# A helical minibinder against QueH

A phenylalanine near the start of a helix, together with a proline and a histidine from a nearby loop, forms a patch of rings on an otherwise highly charged surface. This is our site on the target, the epoxyqueuosine reductase QueH from Synergistales.

Target sequence: MSGGKLLLHICCAPDATIPWPALLEEGYDAAGYFYGGNVQPREEYERRAAALRTLAEKERGEVFFAPYDAKAWFDAVRGLEDEPERGRRCAKCFALQLEAAAEYGAANGFTHLCTTLTISPHKDVGLINGIGARTAAAHGLVWLERVWRKNDGFRRSVVRSKELGLYRQNYCGCAFSSNGAALRNRDDRRG

Starting minibinder, 93 residues: MRRLIRFMRFLYRNPETEEERRLARIIRRIFRRFLRHWGFDPDNEADYVNADFDIDDFLQFLYWYLYNVLGDEELAEEAYDFVDRIYERFEAQ

Here is the predicted structure of the unmutated complex.
């Protein structure tokens, strides 16, 4: 194993089901990192954290958790509450998560940083990888650029998370996000 | 994006069954949502024709939308299977 010590930022367990094993097969000593402060309420955070512990057991991998601090997250996004989905608030949210991961990685002997965020078909992978590269460089880490949704990656993550029985959420996790249930539109299902 | 546009035209014009026609209408509606999602006007092709998206980008969005947003696993798999079949025909032309 000669790929280096890699910290994988994980936004939720289902999104890690494809990237984590792939990085291990590529030869990285890959451990997970969960920021969590962007997830509210605490009960939702706890469901996601539990699912991630289950995944770590099945992958026989290590996962590290930031202390849950939703207040710090709310303070950091103050003034962006009314931004549209995928606007300035979401960009700030990605930056906060990746900064926390980079700080942890640099302080704990990691050499590489990567994220699961690019598996999501609705997220801006150019923005995410741009933030990641700048953040990793600022902390002396090598950013491993991946677009995890490629090669059927999102669908494979859904299939795999069902096989493992992992909790799957229907929203990004923050209090200001759109509710997936509100998007159940009969017209979108009609032929 | 140009190839994705050609694919969408082929998909809509080449269903072989009523079920495929139904799926094609659903998929076309979601393609319009995909364009809006990325900030384009779906009624103005010049707005999006040069965007950097391929067929796979849309296919993962389609699956995500049906599965996660609408919560319809069966429809997500049916739509995905149809896209696979039509893609083979699209490549054969």
């Amino acid at each position: 194993m000669s790929g280096g010590k890699l910290l994988l930022h994980i936004c939720c367990a289902p999104d890690a089901t494809i990237p984590w094993p792939a990085l291990l097969e590529e030869g990285y000593d890959a451990a997970g990192y969960f920021y969590g402060g962007n997830v509210q309420p605490r009960e939702e955070y706890e469901r996601r954290a539990a699912a991630l512990r289950t995944l770590a057991e099945k992958e026989r991998g290590e996962v590290f958790f930031a202390p849950y601090d939703a207040k710090a997250w709310f303070d950091a996004v103050r003034g962006l509450e009314d931004e549209p989905e995928r606007g300035r608030r979401c960009a700030k949210c990605f930056a906060l998560q990746l900064e926390a991961a980079a700080e942890y990685g640099a302080a704990n002997g990691f050499t590489h940083l990567c994220t699961t965020l690019t598996i999501s078909p609705h997220k801006d992978v150019g923005l995410i990888n741009g933030i990641g590269a700048r953040t990793a460089a600022a902390h002396g880490l090598v950013w491993l650029e991946r677009v995890w949704r490629k090669n059927d990656g999102f669908r494979r993550s859904v299939v795999r998370s069902k096989e493992l029985g992992l909790y799957r959420q229907n929203y990004c996790g923050c209090a200001f996000s759109s509710n997936g249930a509100a998007l159940r539109n009969r017209d979108d299902r009609r032929g | 994006m140009r190839r994705l546009i050609r694919f969408m035209r082929f998909l809509y014009r080449n269903p072989e069954t009523e079920e495929e026609r139904r799926l094609a209408r659903i998929i076309r509606r979601i393609f319009r949502r995909f364009l809006r999602h990325w900030g384009f006007d779906p009624d103005n092709e010049a707005d999006y024709v040069n965007a950097d998206f391929d067929i796979d980008d849309f296919l993962q969005f389609l699956y995500w939308y049906l599965y996660n947003v609408l919560g319809d696993e069966e429809l997500a798999e049916e739509a995905y299977d149809f896209v696979d079949r039509i893609y083979e025909r699209f490549e054969a032309q």

The binder's third helix lies across that patch, target Pro121, His122 and Phe154. Its second helix reaches the target's C-terminal tail, and its fourth runs past target Asp152 and Arg155. Each candidate is compared with the parent sequence, the best design up to that point. All structures and shifts in binding are computed predictions, with no measurement to confirm them.

## 1. Q60V

Q60V, in helix 3, ranks far worse. The glutamine hydrogen-bonds to target Asp152 and the backbone of Phe154 and Arg155, whereas valine only touches Pro121. Binder Asp57 also loses its salt bridges to target Arg149 and Lys150. A short, nonpolar side chain cannot replace those hydrogen bonds, which probably help seat the helix.

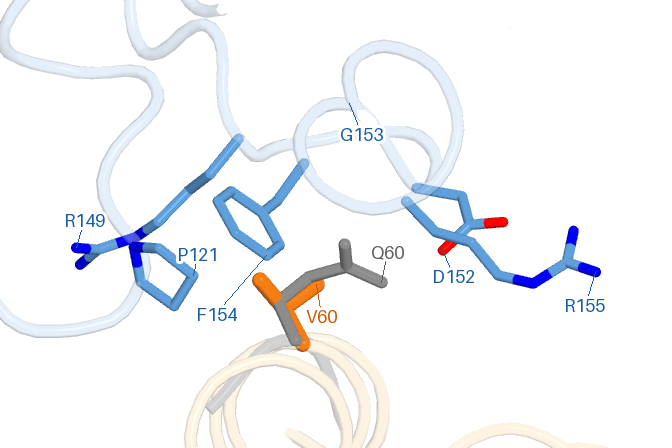
Q60V beside target Pro121, Asp152, Phe154 and Arg155, with the old side chain gray, the new one orange and the target blue. Dashes in these pictures mark polar contacts in a single prediction; a bond that most other predictions lack is treated as absent in the text.

## 2. W64L

With W64L, one turn along, the binder is predicted to bind much more weakly. Tryptophan covers target Pro121, His122 and Phe154 and hydrogen-bonds to His122. The leucine variant cannot be placed reliably, so we can only infer that the patch needs a flat ring.

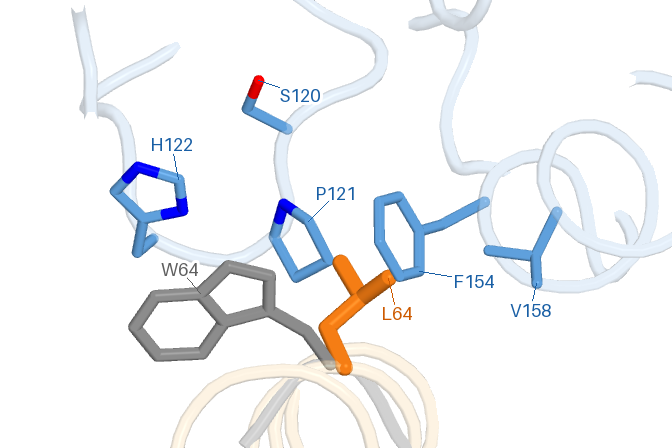
W64L, laid onto the parent sequence's pose, near target Pro121, His122 and Phe154.

## 3. W38F

The helix 2 mutation W38F ranks about the same, so the parent sequence stands. Tryptophan spans target His122, Lys123 and Asp124, while phenylalanine reaches only His122. The larger ring's extra reach appears dispensable.

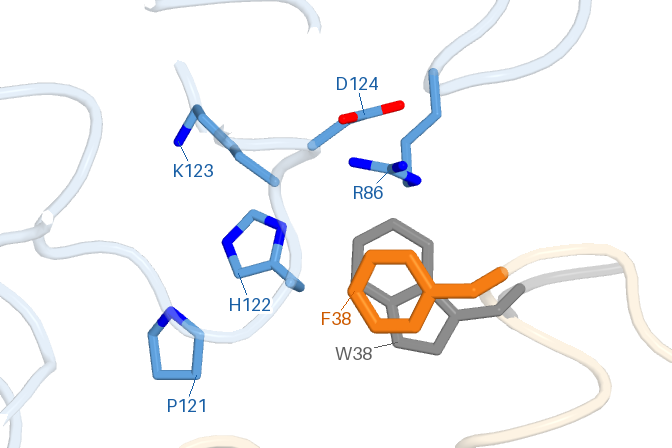
W38F beside target His122, Lys123 and Asp124.

## 4. D84Q

D84Q, in helix 4, ranks better and is carried forward. Neither side chain makes lasting contact with the target, and binder Ile26 slips away from target Arg190. The mutation removes a negative charge, but the contacts do not explain the gain.

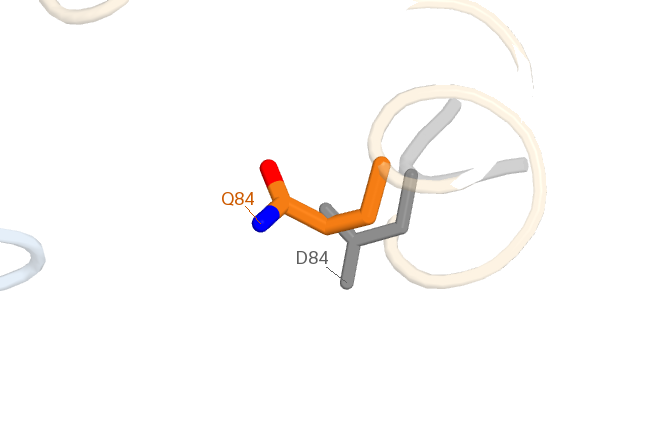
D84Q, with no target residue close enough to draw.

## 5. N68D

N68D, late in helix 3, is predicted to bind more tightly and joins the parent sequence. The asparagine by now only grazes the target. Aspartate forms a salt bridge with target Arg168 and rests against Asn170, to which its backbone also hydrogen-bonds. Adding a complementary charge without adding bulk is the likely benefit.

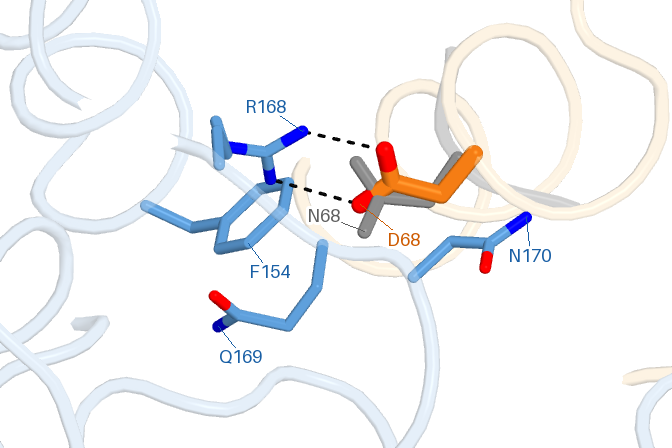
N68D among target Phe154, Arg168, Gln169 and Asn170.

## 6. D56F

The ranking hardly moves with D56F, early in helix 3, and it is not kept. Aspartate hydrogen-bonds to the backbone of target Asn151 but sits near the like-charged Asp152. Phenylalanine makes no persistent contact, so the lost bond and the relieved repulsion may cancel.

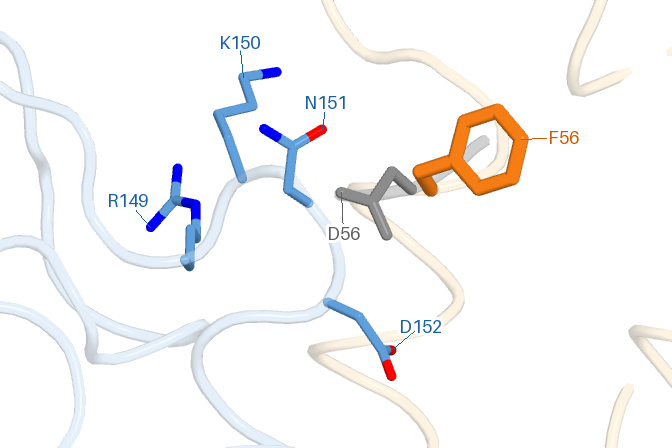
D56F near target Lys150, Asn151 and Asp152.

## 7. W38F

W38F, now on a parent sequence carrying D84Q and N68D, again ranks level and is set aside. The smaller ring keeps target His122 and gives up Lys123 and Asp124, as before. Binder Phe61 gains contact with target His122, perhaps compensating.

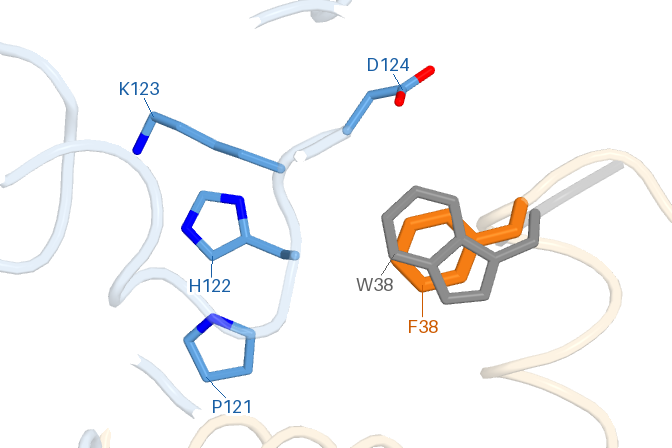
W38F alongside target Pro121, His122, Lys123 and Asp124.

## 8. R25L

R25L, in helix 2, ranks neither higher nor lower, and arginine stays. It lies against the target's last residue, Gly191, and hydrogen-bonds to its backbone; leucine does neither. Chain ends are often mobile, which could make this grip worth little.

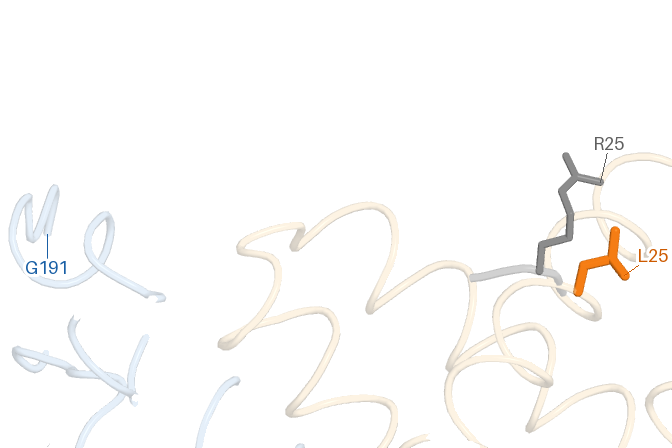
R25L next to target Gly191.

## 9. L70V

By the model, L70V is about as likely to bind as the parent sequence, which is retained. Leucine, at the end of helix 3, nestles against target Asn185, Asp188 and Arg189. The shorter valine loses that hold, suggesting that this packing against the tail contributes little.

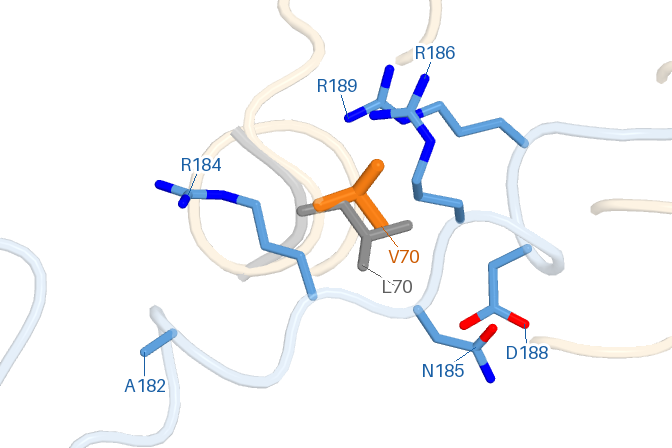
L70V near target Asn185, Asp188 and Arg189.

## 10. L75K

Predicted binding is essentially unchanged by L75K in helix 4, and the mutation is dropped. Leucine leans on target Arg189, while lysine finds no regular partner. Its flexible side chain may simply keep its charge away from the arginine.

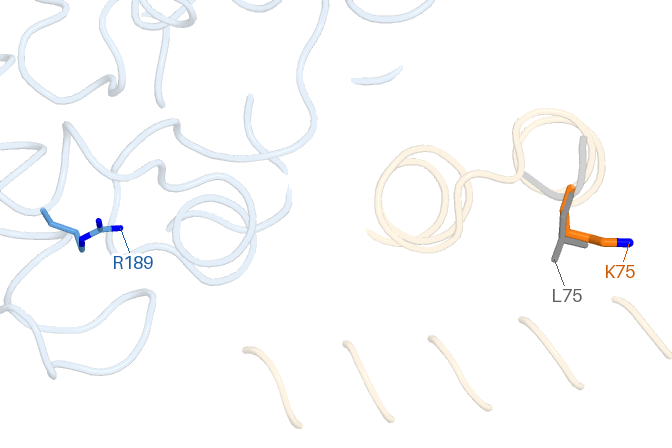
L75K beside target Arg189.

## 11. W64H

W64H ranks on a par with the parent sequence, which keeps its tryptophan. Histidine meets the same target residues, Pro121, His122 and Phe154. Set against the heavy cost of leucine, this suggests that a flat aromatic face matters more here than size or hydrophobicity.

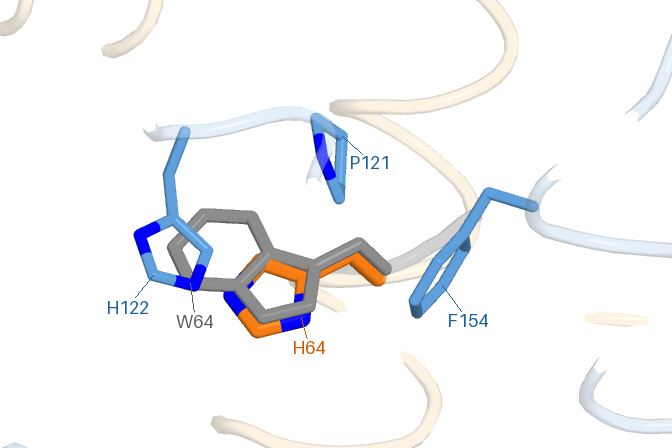
W64H against target Pro121, His122 and Phe154.

## 12. F61I

F61I, in helix 3, ranks far lower. Local contacts do not account for it: phenylalanine touches target Pro121, and isoleucine touches both Pro121 and His122. Elsewhere, binder His37 loses its hydrogen bonds to target Arg86, while other helix 2 residues gain contacts with the tail. The β-branched side chain may alter how the binder's helices sit together.

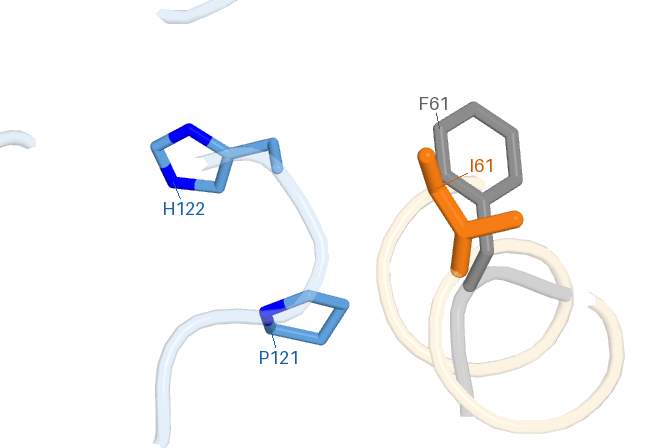
F61I facing target Pro121 and His122.

## 13. R29T

The R29T candidate ranks much like the parent sequence and does not replace it. Arginine extends from helix 2 to touch target Asp188 and hydrogen-bond to the backbone of Asp187 and Arg190. Threonine gives these up, and binder Arg33 loses its salt bridge to target Asp188. Tail contacts again look expendable.

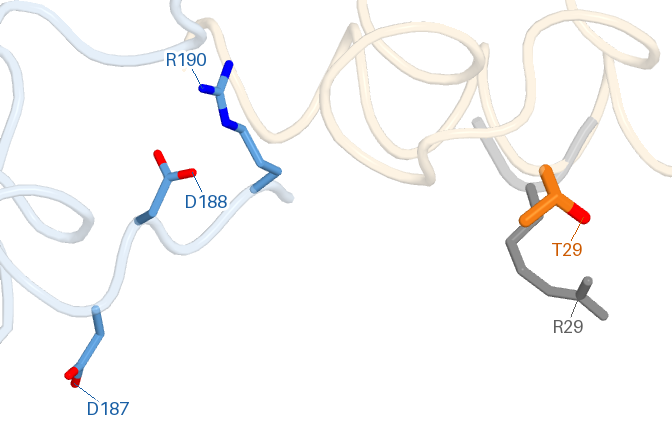
R29T near target Asp187, Asp188 and Arg190.

## 14. Y80H

Y80H, in helix 4, ranks higher and enters the parent sequence. Like tyrosine, histidine hydrogen-bonds to target Asp152 and lies against both it and Arg155. Binder Asp56 also gains contact with target Lys150. The smaller ring may fit more comfortably, though such similar contacts leave the cause uncertain.

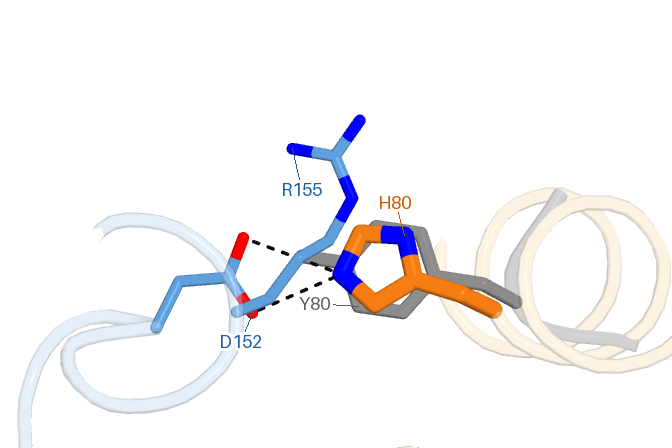
Y80H beside target Asp152 and Arg155.

## 15. L70D

L70D makes no appreciable difference to the ranking, so leucine remains. In this parent sequence it contacts target Asp188 and Arg189, and its backbone hydrogen-bonds to Arg186. Aspartate merely brushes target Arg184, and binder Ile26 lets go of the tail. As with valine, a snug fit here seems optional.

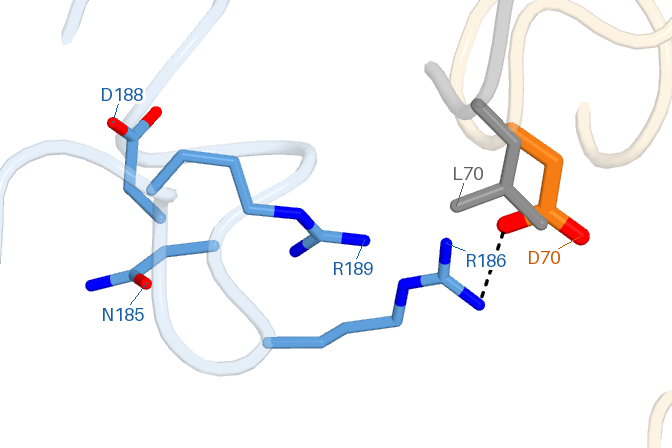
L70D near target Arg186, Asp188 and Arg189.

## 16. Y67W

Y67W, in helix 3, is predicted to bind about as tightly and is not adopted. Tyrosine rests on target Val158, and tryptophan extends to Lys162 as well. Binder Arg29 and Leu70 meanwhile lose some tail contacts, and the larger ring brings no evident net benefit.

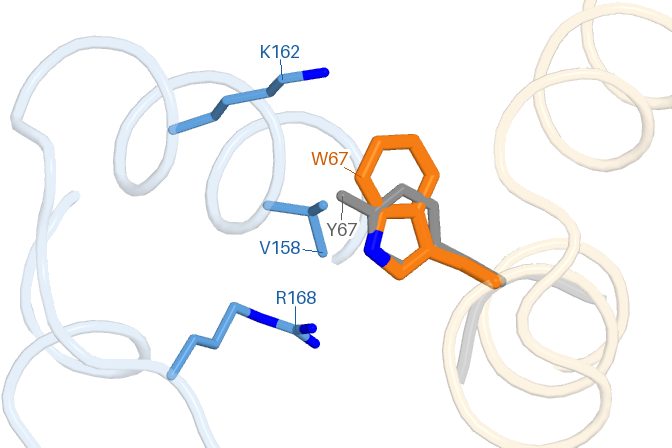
Y67W among target Val158, Lys162 and Arg168.

## What QueH wants from a binder

The best design is candidate 14, which carries D84Q, N68D and Y80H and ranks far better than the start.

Final sequence: MRRLIRFMRFLYRNPETEEERRLARIIRRIFRRFLRHWGFDPDNEADYVNADFDIDDFLQFLYWYLYDVLGDEELAEEAHDFVQRIYERFEAQ

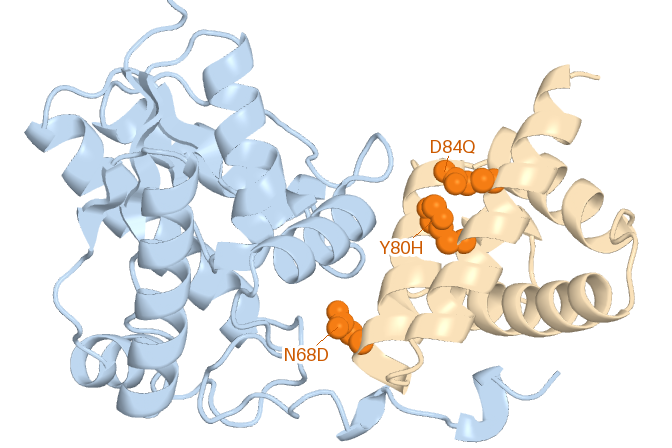
The final complex, with the target pale blue, the binder pale orange and side chains that differ from the start as orange spheres.

The predictions favor an interface carried by binder helix 3. They call for glutamine at position 60, long and polar enough to bond with target Asp152 and the nearby backbone, and for phenylalanine at 61. Position 64 suits an aromatic ring, tryptophan or histidine, over target Pro121, His122 and Phe154.

Around that core, they favor aspartate at binder position 68 opposite target Arg168, and histidine at 80 beside target Asp152 and Arg155. Glutamine at 84 is preferred for no visible reason. Binder positions 25, 29, 70 and 75, which face the target's tail, each tolerate losing their contacts, and extra aromatic bulk at 38, 56 or 67 earns nothing. The changes to avoid are branched aliphatic side chains in the core: valine at 60, leucine at 64 and isoleucine at 61 each bring a large loss in predicted binding.